# Fitting a minibinder to a TfoX domain

The starting design is a 74-residue minibinder with three helices. It rests its last helix and its loops against the target, a TfoX N-terminal domain-containing protein from Actinomycetota.

Target sequence: MDDPKAHYDEIADELVAENPEVQLGQMMGMPCIKAGGKMIAGIWEEEMVFKLPDEAVREQALALAGAHLFAPGKRGRAFKEWVQVPAAHMSEWPRFADEAVRLRSI

Starting design: MSIEEQIEEKIEKLKKLLEKHDYPPPPNYREIEANAPPSLEPWIIIAKAEKKLKEGKDLELALKDLKEMVDFLD

This is the structural model for those sequences.
Amino acid sequence: MDDPKAHYDEIADELVAENPEVQLGQMMGMPCIKAGGKMIAGIWEEEMVFKLPDEAVREQALALAGAHLFAPGKRGRAFKEWVQVPAAHMSEWPRFADEAVRLRSI
Amino acid sequence: MSIEEQIEEKIEKLKKLLEKHDYPPPPNYREIEANAPPSLEPWIIIAKAEKKLKEGKDLELALKDLKEMVDFLD
């Protein structure tokens, strides 16, 4: 099993290569991926986070063991459209990255 | 627009996004959060930006942080 950050970097580089509107960025030091100026994915504590506005796709991601809504703040509140997916499921990360790019405008 | 007006606009947009996502302010967030460490917590970002706006200090950083959080939620 590979380094989660290295796997994230491979996914991010492929998205940039395949999609002209995709750029790498960061938010307050968190590495992230932007599409059309909006954040659609990133890596938090060696787990990828994905913006999945479509409920059906979000539920597919949440069905993975250990996946949950992204809640990085100290008050425990979650961002309702963002799913954090554990490194144990990193084989699924490319799929949800592609979905996040596709769903960016809904 | 002046940088101050840009900050005000981004604060308002961020508050609207937070309302849309049912992410209410904590009680007394201005008093508690303005001095908190940097955080991905949007209400901390808003509190720090409001403080910087009042003091006239670090306005570029306030605007940068607000833009990033808007890009995250929008």
């Amino acid at each position: 099993m590979d380094d989660p950050k290295a796997h994230y970097d491979e996914i991010a580089d492929e998205l940039v290569a395949e999609n002209p509107e995709v750029q790498l960025g960061q938010m307050m030091g968190m590495p992230c991926i932007k599409a059309g100026g909006k954040m659609i994915a990133g890596i938090w504590e060696e787990e990828m986070v994905f913006k999945l506005p479509d409920e059906a796709v979000r539920e597919q991601a949440l069905a993975l063991a250990g996946a949950h809504l992204f809640a990085p703040g100290k008050r425990g509140r979650a961002f309702k459209e963002w799913v954090q997916v554990p490194a144990a499921h990193m084989s699924e990360w490319p799929r949800f990255a592609d979905e996040a790019v596709r769903l960016r405008s809904i | 627009m002046s940088i101050e007006e840009q900050i005000e606009e981004k604060i308002e947009k961020l508050k609207k996004l937070l309302e849309k996502h049912d992410y209410p302010p904590p009680p007394n967030y201005r008093e508690i959060e303005a001095n908190a460490p940097p955080s991905l917590e949007p209400w901390i970002i808003i509190a720090k930006a409001e403080k910087k706006l009042k003091e006239g200090k670090d306005l570029e950083l306030a605007l940068k942080d607000l833009k990033e959080m808007v890009d995250f939620l929008d």

Nothing here has been measured: the structures and all effects on binding are a model's predictions.

The binder's third helix lies across the target's strands, setting F72 among target M27, M39, F70, F79 and W82. Binder Y23 meets a target loop carrying R77 and F79, while binder L40 covers a patch around target W44. Each mutant is built on the best design so far, the incumbent, and compared with it. Residues belong to the binder unless marked as the target's.

## The third helix and the loops

What does D65K+E68K do? D65 lies against target M28, while E68 touches target M27 and hydrogen-bonds to the target backbone at M28. The mutant ranks worse. K68 bonds to target Q26's backbone instead, and D71 loses its hold on target K34 and M39. Extra positive charge may sit poorly near the target's lysines.

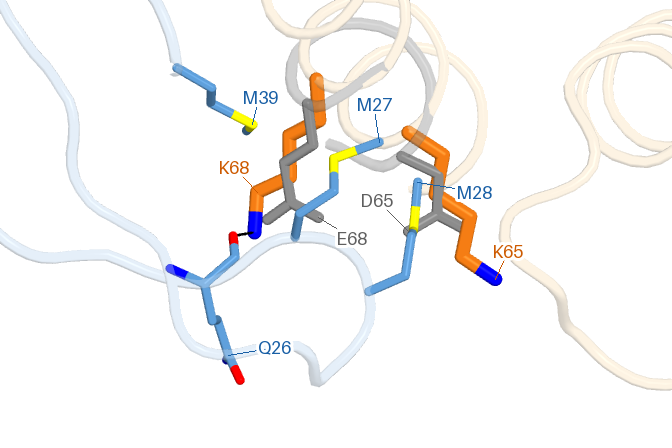
D65K and E68K, with old side chains in gray, new ones in orange, and target Q26, M27, M28 and M39 in blue. Throughout, dashed lines are the polar contacts of just the one model drawn; the description keeps to bonds found in a majority of the models.

Does P38V+I44A matter, when neither the loop proline nor the second-helix isoleucine steadily touches the target? The pair is predicted to stabilize the complex and is carried forward. V38 only grazes target M28 and A44 makes no lasting contact, so the contacts leave the gain largely unexplained.

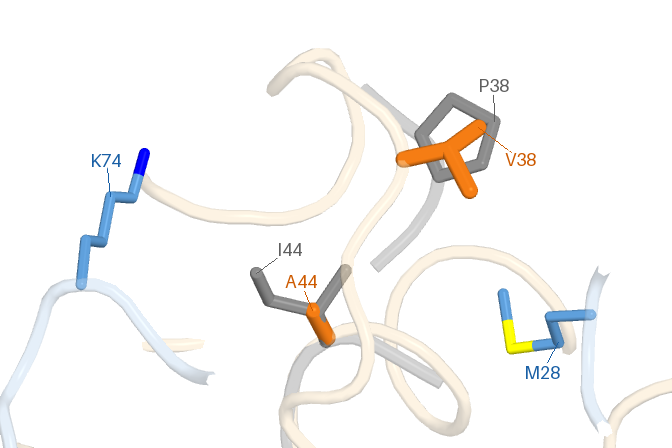
P38V and I44A, shown with target M28 and K74.

How does Y23F+P26R fare? Y23 rests on target R77 and F79, and P26, in the same loop, on target R75. The mutant is predicted to bind far more weakly. F23 keeps only target F79, R26 finds no partner, and neighboring polar contacts break. An arginine may be unwelcome beside the target's own, though either change could be responsible.

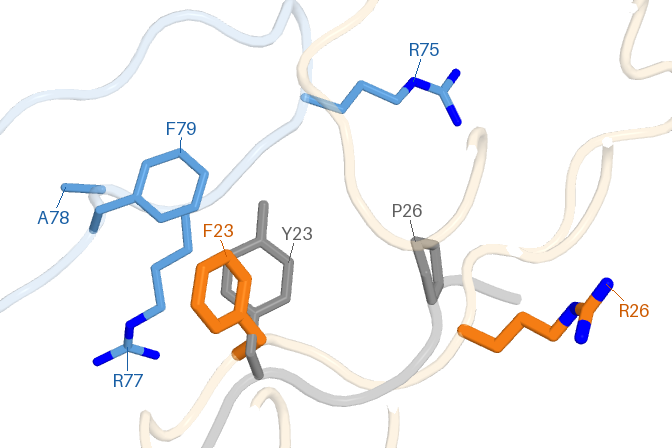
Y23F and P26R beside target R75, R77, A78 and F79.

## The aromatic pocket and its rim

What happens with Y23W+F72I? Y23 touches target R77 and F79, while F72 fills the target's pocket of methionines and aromatic rings. These changes are predicted to destabilize the complex. W23 keeps the tyrosine's partners, but I72 misses target F70, and P42 leaves target F79. The smaller, branched side chain probably fills the pocket less well.

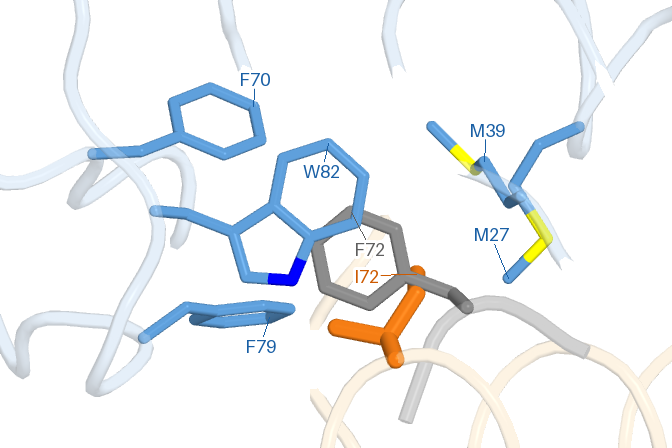
F72I among target M27, M39, F70, F79 and W82.

What about E33K+F72Y, which reverses a loop charge paired with target R75 and adds a hydroxyl to the ring in the pocket? It ranks far worse, and the binder cannot be placed reliably. Burying a hydroxyl among nonpolar groups may be costly, but its effect cannot be separated from the charge reversal.

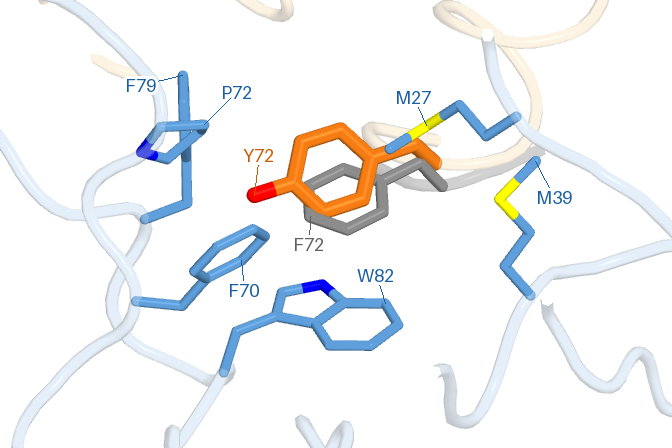
F72Y with target M27, M39, F70, P72, F79 and W82.

Where does Y23Q+E68Q land? It replaces the ring on target R77 and F79 and the acid lying across target M27 and M39. The mutant is predicted to bind more weakly. Q23 bonds to the target backbone at A78 but loses target F79; Q68 bonds to it at Q26 and M28. The new hydrogen bonds apparently cannot repay the lost ring packing and D71's broken backbone bond to target M39.

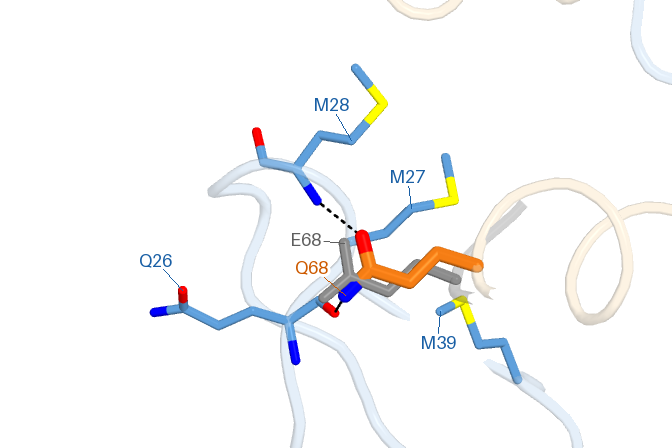
E68Q beside target Q26, M27, M28 and M39.

What comes of P42M+F72Y? P42, in the second helix, touches target F79, which also lines F72's pocket. The pair is predicted to destabilize the complex greatly, and no dependable pose emerges. F72Y is again a suspect, although removing proline could also loosen the start of the helix.

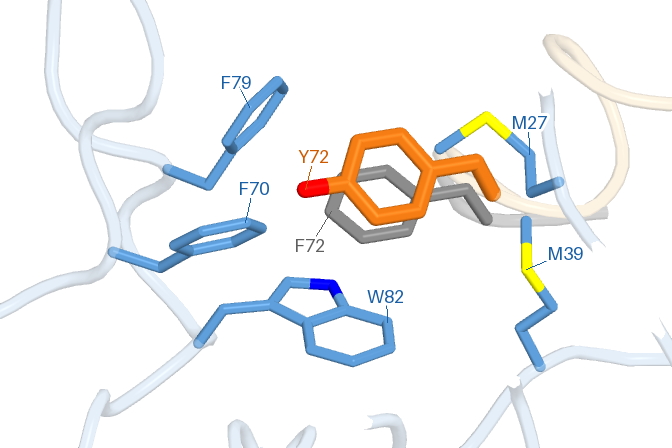
F72Y amid target M27, M39, F70, F79 and W82.

How does Y23K+E68D compare? It puts a charge where tyrosine meets target R77 and F79, and shortens the acid that reaches target M28's backbone. The result ranks worse. K23 bonds to target A78's backbone but sits close to target R77, where repulsion is likely. D68 keeps its packing without the hydrogen bond, perhaps for lack of reach.

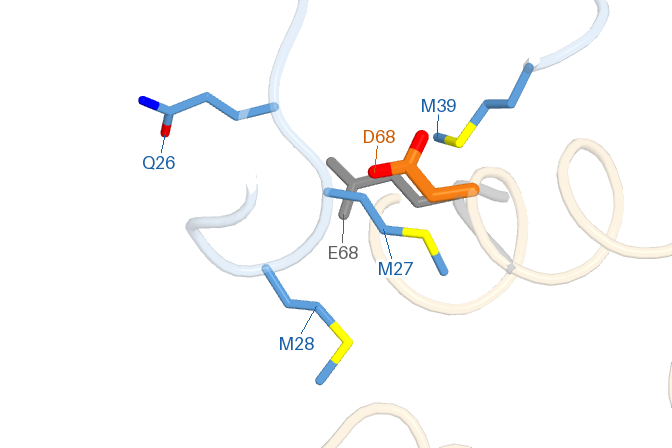
E68D near target Q26, M27, M28 and M39.

And Y23T+E68Q, at the same sites facing the target's loop and methionines? This mutant is predicted to bind more weakly. T23 touches only target R77, while Q68 bonds to the target backbone at Q26 and M28. Threonine seems too small to cover target F79, though the lost charge at 68 may also count.

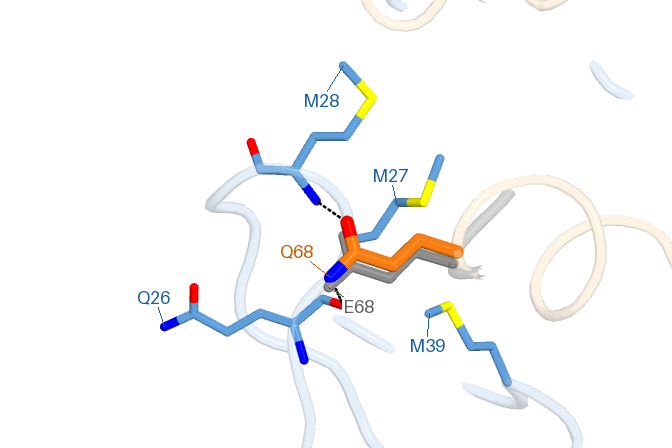
E68Q with target Q26, M27, M28 and M39.

## The C-terminus and the long loop

What does P42E+D74E bring? P42 leans on target F79, and the terminal D74 bonds through its backbone to target K51. The mutant ranks far worse. E74 preserves that bond, but E42 hardly reaches target F79. Trading a rigid, nonpolar ring for a charge beside an aromatic surface is a plausible cost.

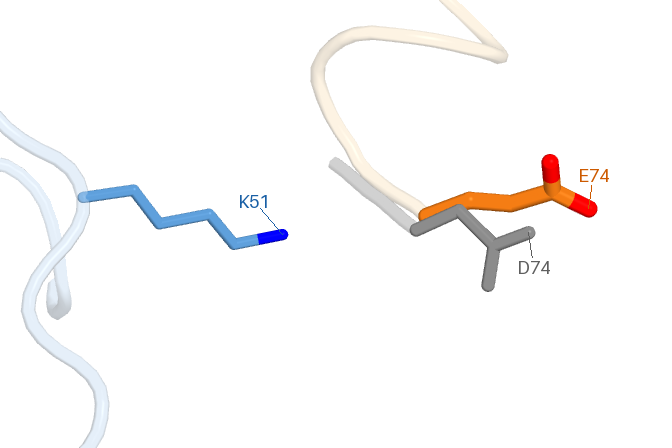
D74E next to target K51.

What follows from L18A+E33P? L18, in the first helix, has no steady target contact, and E33 forms a salt bridge with target R75. The mutant is predicted to bind more tightly and becomes the incumbent. Neither new residue holds the target, but D22 gains contacts with target R77 and K80, and P24's backbone bond moves from target R77 to R75. Proline may shape the loop favorably enough to make the salt bridge dispensable.

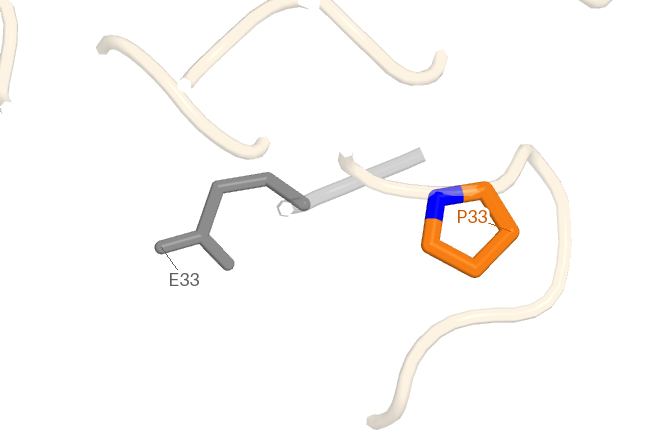
E33P, with the old binder laid onto the new pose and no target residue near enough to draw.

Does E31K+D71E make a difference? E31 has no steady partner on the target, whereas D71 pairs with target K34 and bonds backbone to backbone with target M39. The mutant ranks better, and both changes stay. K31 remains out of contact; E71 keeps those links and adds a backbone bond to target K51. The longer acid may let the helix end settle while holding its salt bridge, though K31 could contribute.

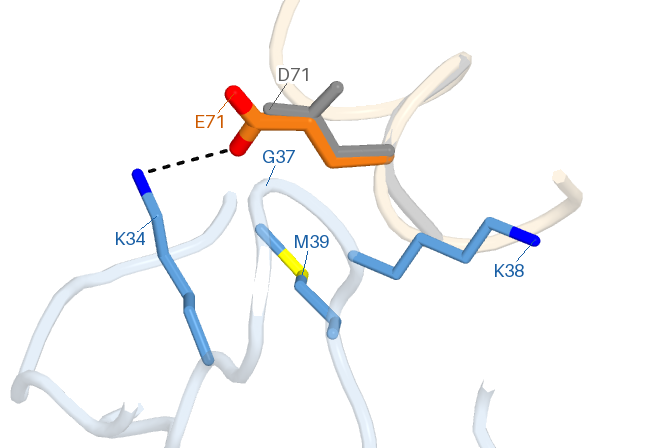
D71E beside target K34, G37, K38 and M39.

What is the effect of E41A+D74E? In the incumbent, loop residue E41 pairs with target R75, and D74's backbone bonds to target K51. The changes are predicted to destabilize the complex. E74 keeps its bond, but A41 loses contact and D22's salt bridge to target R77 disappears. An acid at 41 probably helps secure this arginine-bearing loop, although D74E is not cleared.

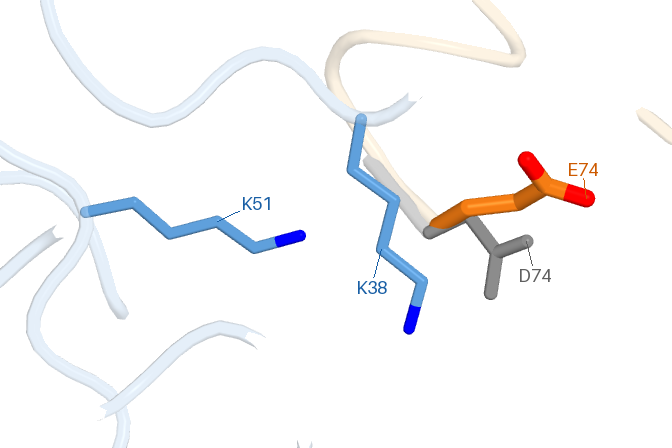
D74E with target K38 and K51.

## The methionine patch and the arginine loop

How does Y23V+V38W turn out? Y23 now spans target R75, R77, A78 and F79, and V38 touches target M28. The mutant ranks worse. W38 adds packing on target W44 and a bond to target M28's backbone, but V23 retains only target R77. The loss at 23 seems to outweigh anything tryptophan offers.

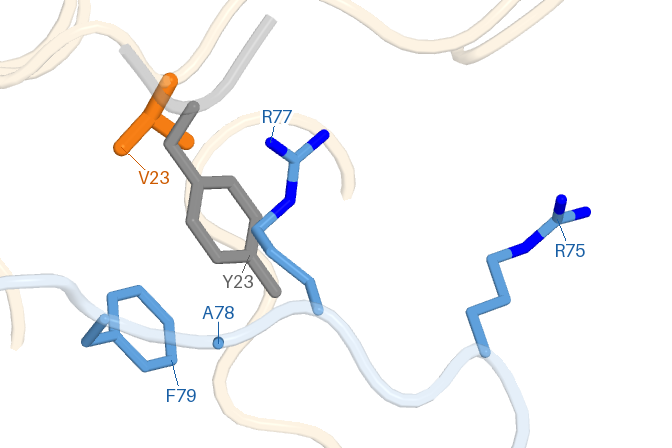
Y23V against target R75, R77, A78 and F79.

What of L40Y+F72G? L40 covers target M27, M28, W44, F70 and P72, next to the pocket that F72 occupies. The mutant is predicted to bind far more weakly, with no trustworthy placement. Glycine would leave the pocket empty and could fray the helix; the tyrosine's share is unknown.

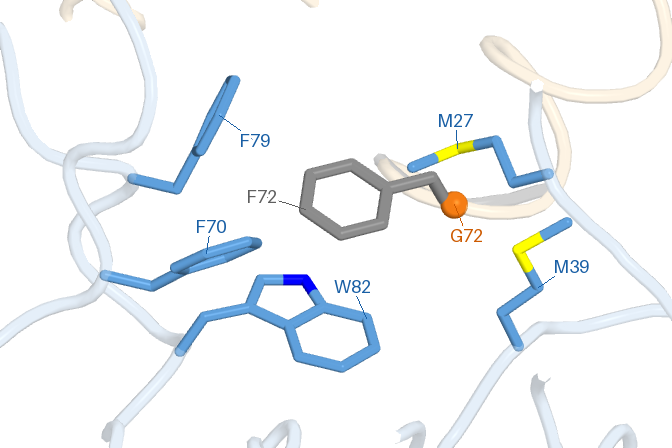
F72G, laid onto the earlier design's pose, with target M27, M39, F70, F79 and W82.

Where does L40M+L73R stand? L40 sits on that same nonpolar patch, and L73 on target F79. The pair is predicted to stabilize the complex, making a new incumbent. M40 keeps the patch except for target M28. R73 still touches target F79 and adds a salt bridge to target E81, which also gains a hydrogen bond from H21. Arginine likely suits this edge because its stem can pack while its tip pairs with the acid, though neither change is tested alone.

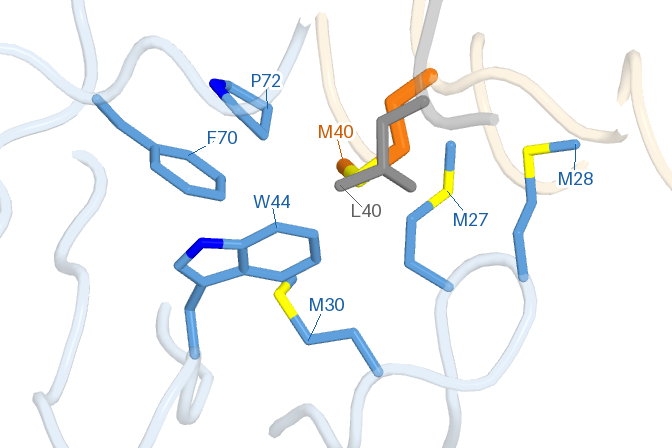
L40M among target M27, M28, M30, W44, F70 and P72.

What does H21Q+Y23F do? H21, in the first helix, bonds to target E81, and Y23 lies on target R77 and F79. The mutant ranks far worse. Q21 loses contact and P42 slips off target F79, although F23 keeps the tyrosine's partners and adds target R75. Losing histidine may hurt, but both mutants containing Y23F fall sharply, so the hydroxyl could matter in a way the contacts do not show.

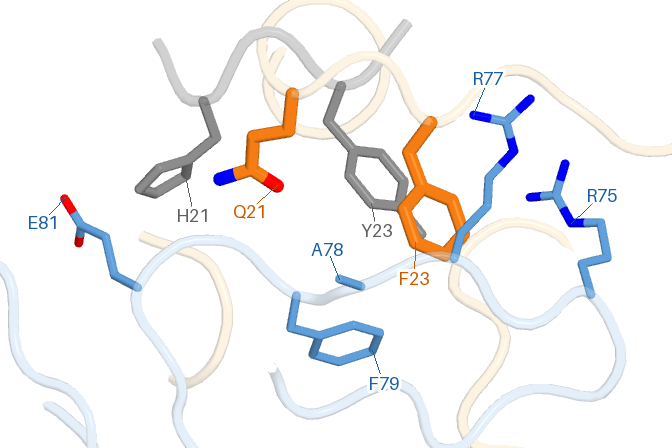
H21Q and Y23F near target R75, R77, A78, F79 and E81.

How does Y23I+E68Q perform, replacing the ring on target R77 and F79 and the acid bonded to target M28's backbone? It is predicted to destabilize the complex severely. The pose is too uncertain to explain why, though a branched side chain may be a poor substitute for a flat ring.

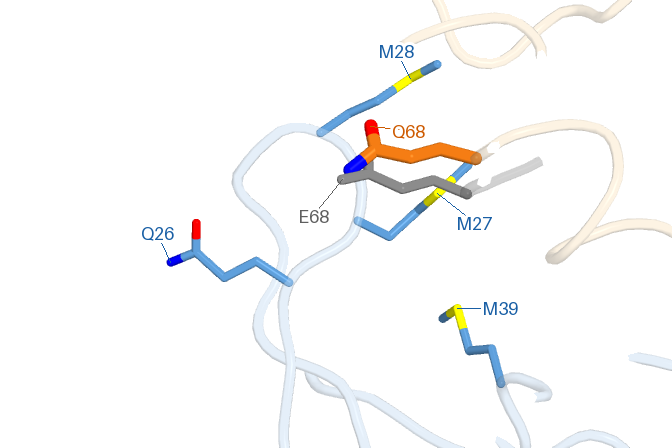
E68Q alongside target Q26, M27, M28 and M39.

What happens under Y23E+D74W? Y23 contacts target R77 and F79, and D74's backbone holds target K51. The mutant is predicted to bind much more weakly. The binder shifts: E23 keeps only target R77, W74 merely brushes target K80, and H21 leaves target E81. Lost ring packing and a bulky terminus could both contribute.

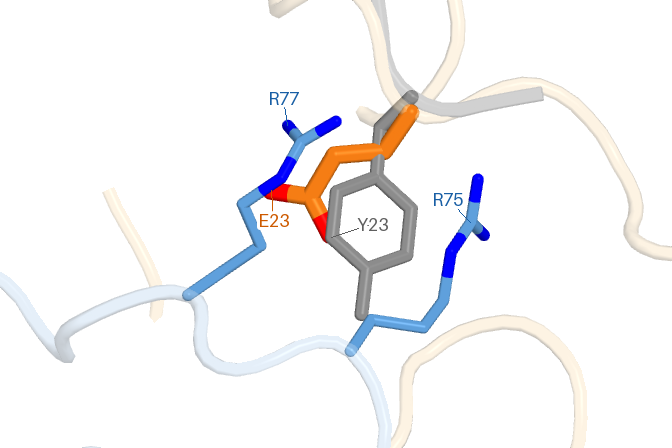
Y23E with target R75 and R77, the old binder laid onto the new pose.

## The whole interface

The best design carries L18A+E31K+E33P+P38V+L40M+I44A+D71E+L73R. It ranks far better than the start, and its interface is predicted with confidence.

Final design: MSIEEQIEEKIEKLKKLAEKHDYPPPPNYRKIPANAPVSMEPWAIIAKAEKKLKEGKDLELALKDLKEMVEFRD

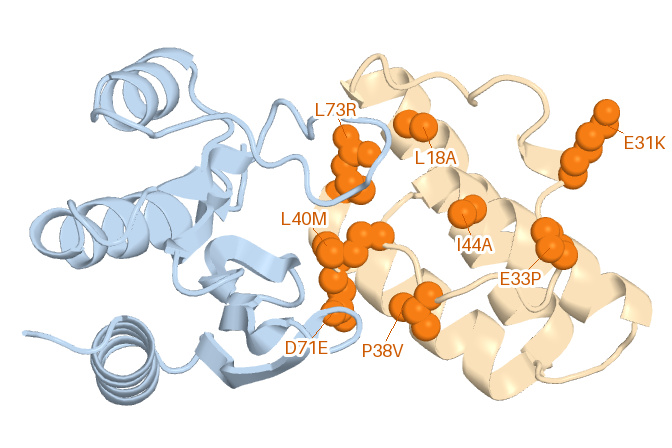
The final complex, with the target in pale blue, the binder in pale orange and side chains that differ from the start as orange spheres.

Because the changes come in pairs, preferences at single positions are inferences. The predictions favor a nonpolar center: phenylalanine at 72 in the target's aromatic pocket, tyrosine at 23 across target R77 and F79, proline at 42 on target F79, and methionine or leucine at 40 by target W44. Valine at 38 and proline at 33 also accompany gains, perhaps by shaping the loop.

Around that center, they favor polar groups matched to their neighbors: glutamate at 68 for target M28's backbone, at 71 for target K34 and at 41 for the target's loop arginines, with H21 and R73 facing target E81 and the backbone of D74 meeting target K51.

They disfavor replacing Y23 or P42, shrinking F72 or giving it a hydroxyl, and placing lysines at 65 and 68. Extra hydrogen bonds at the rim are not predicted to make up for lost aromatic packing.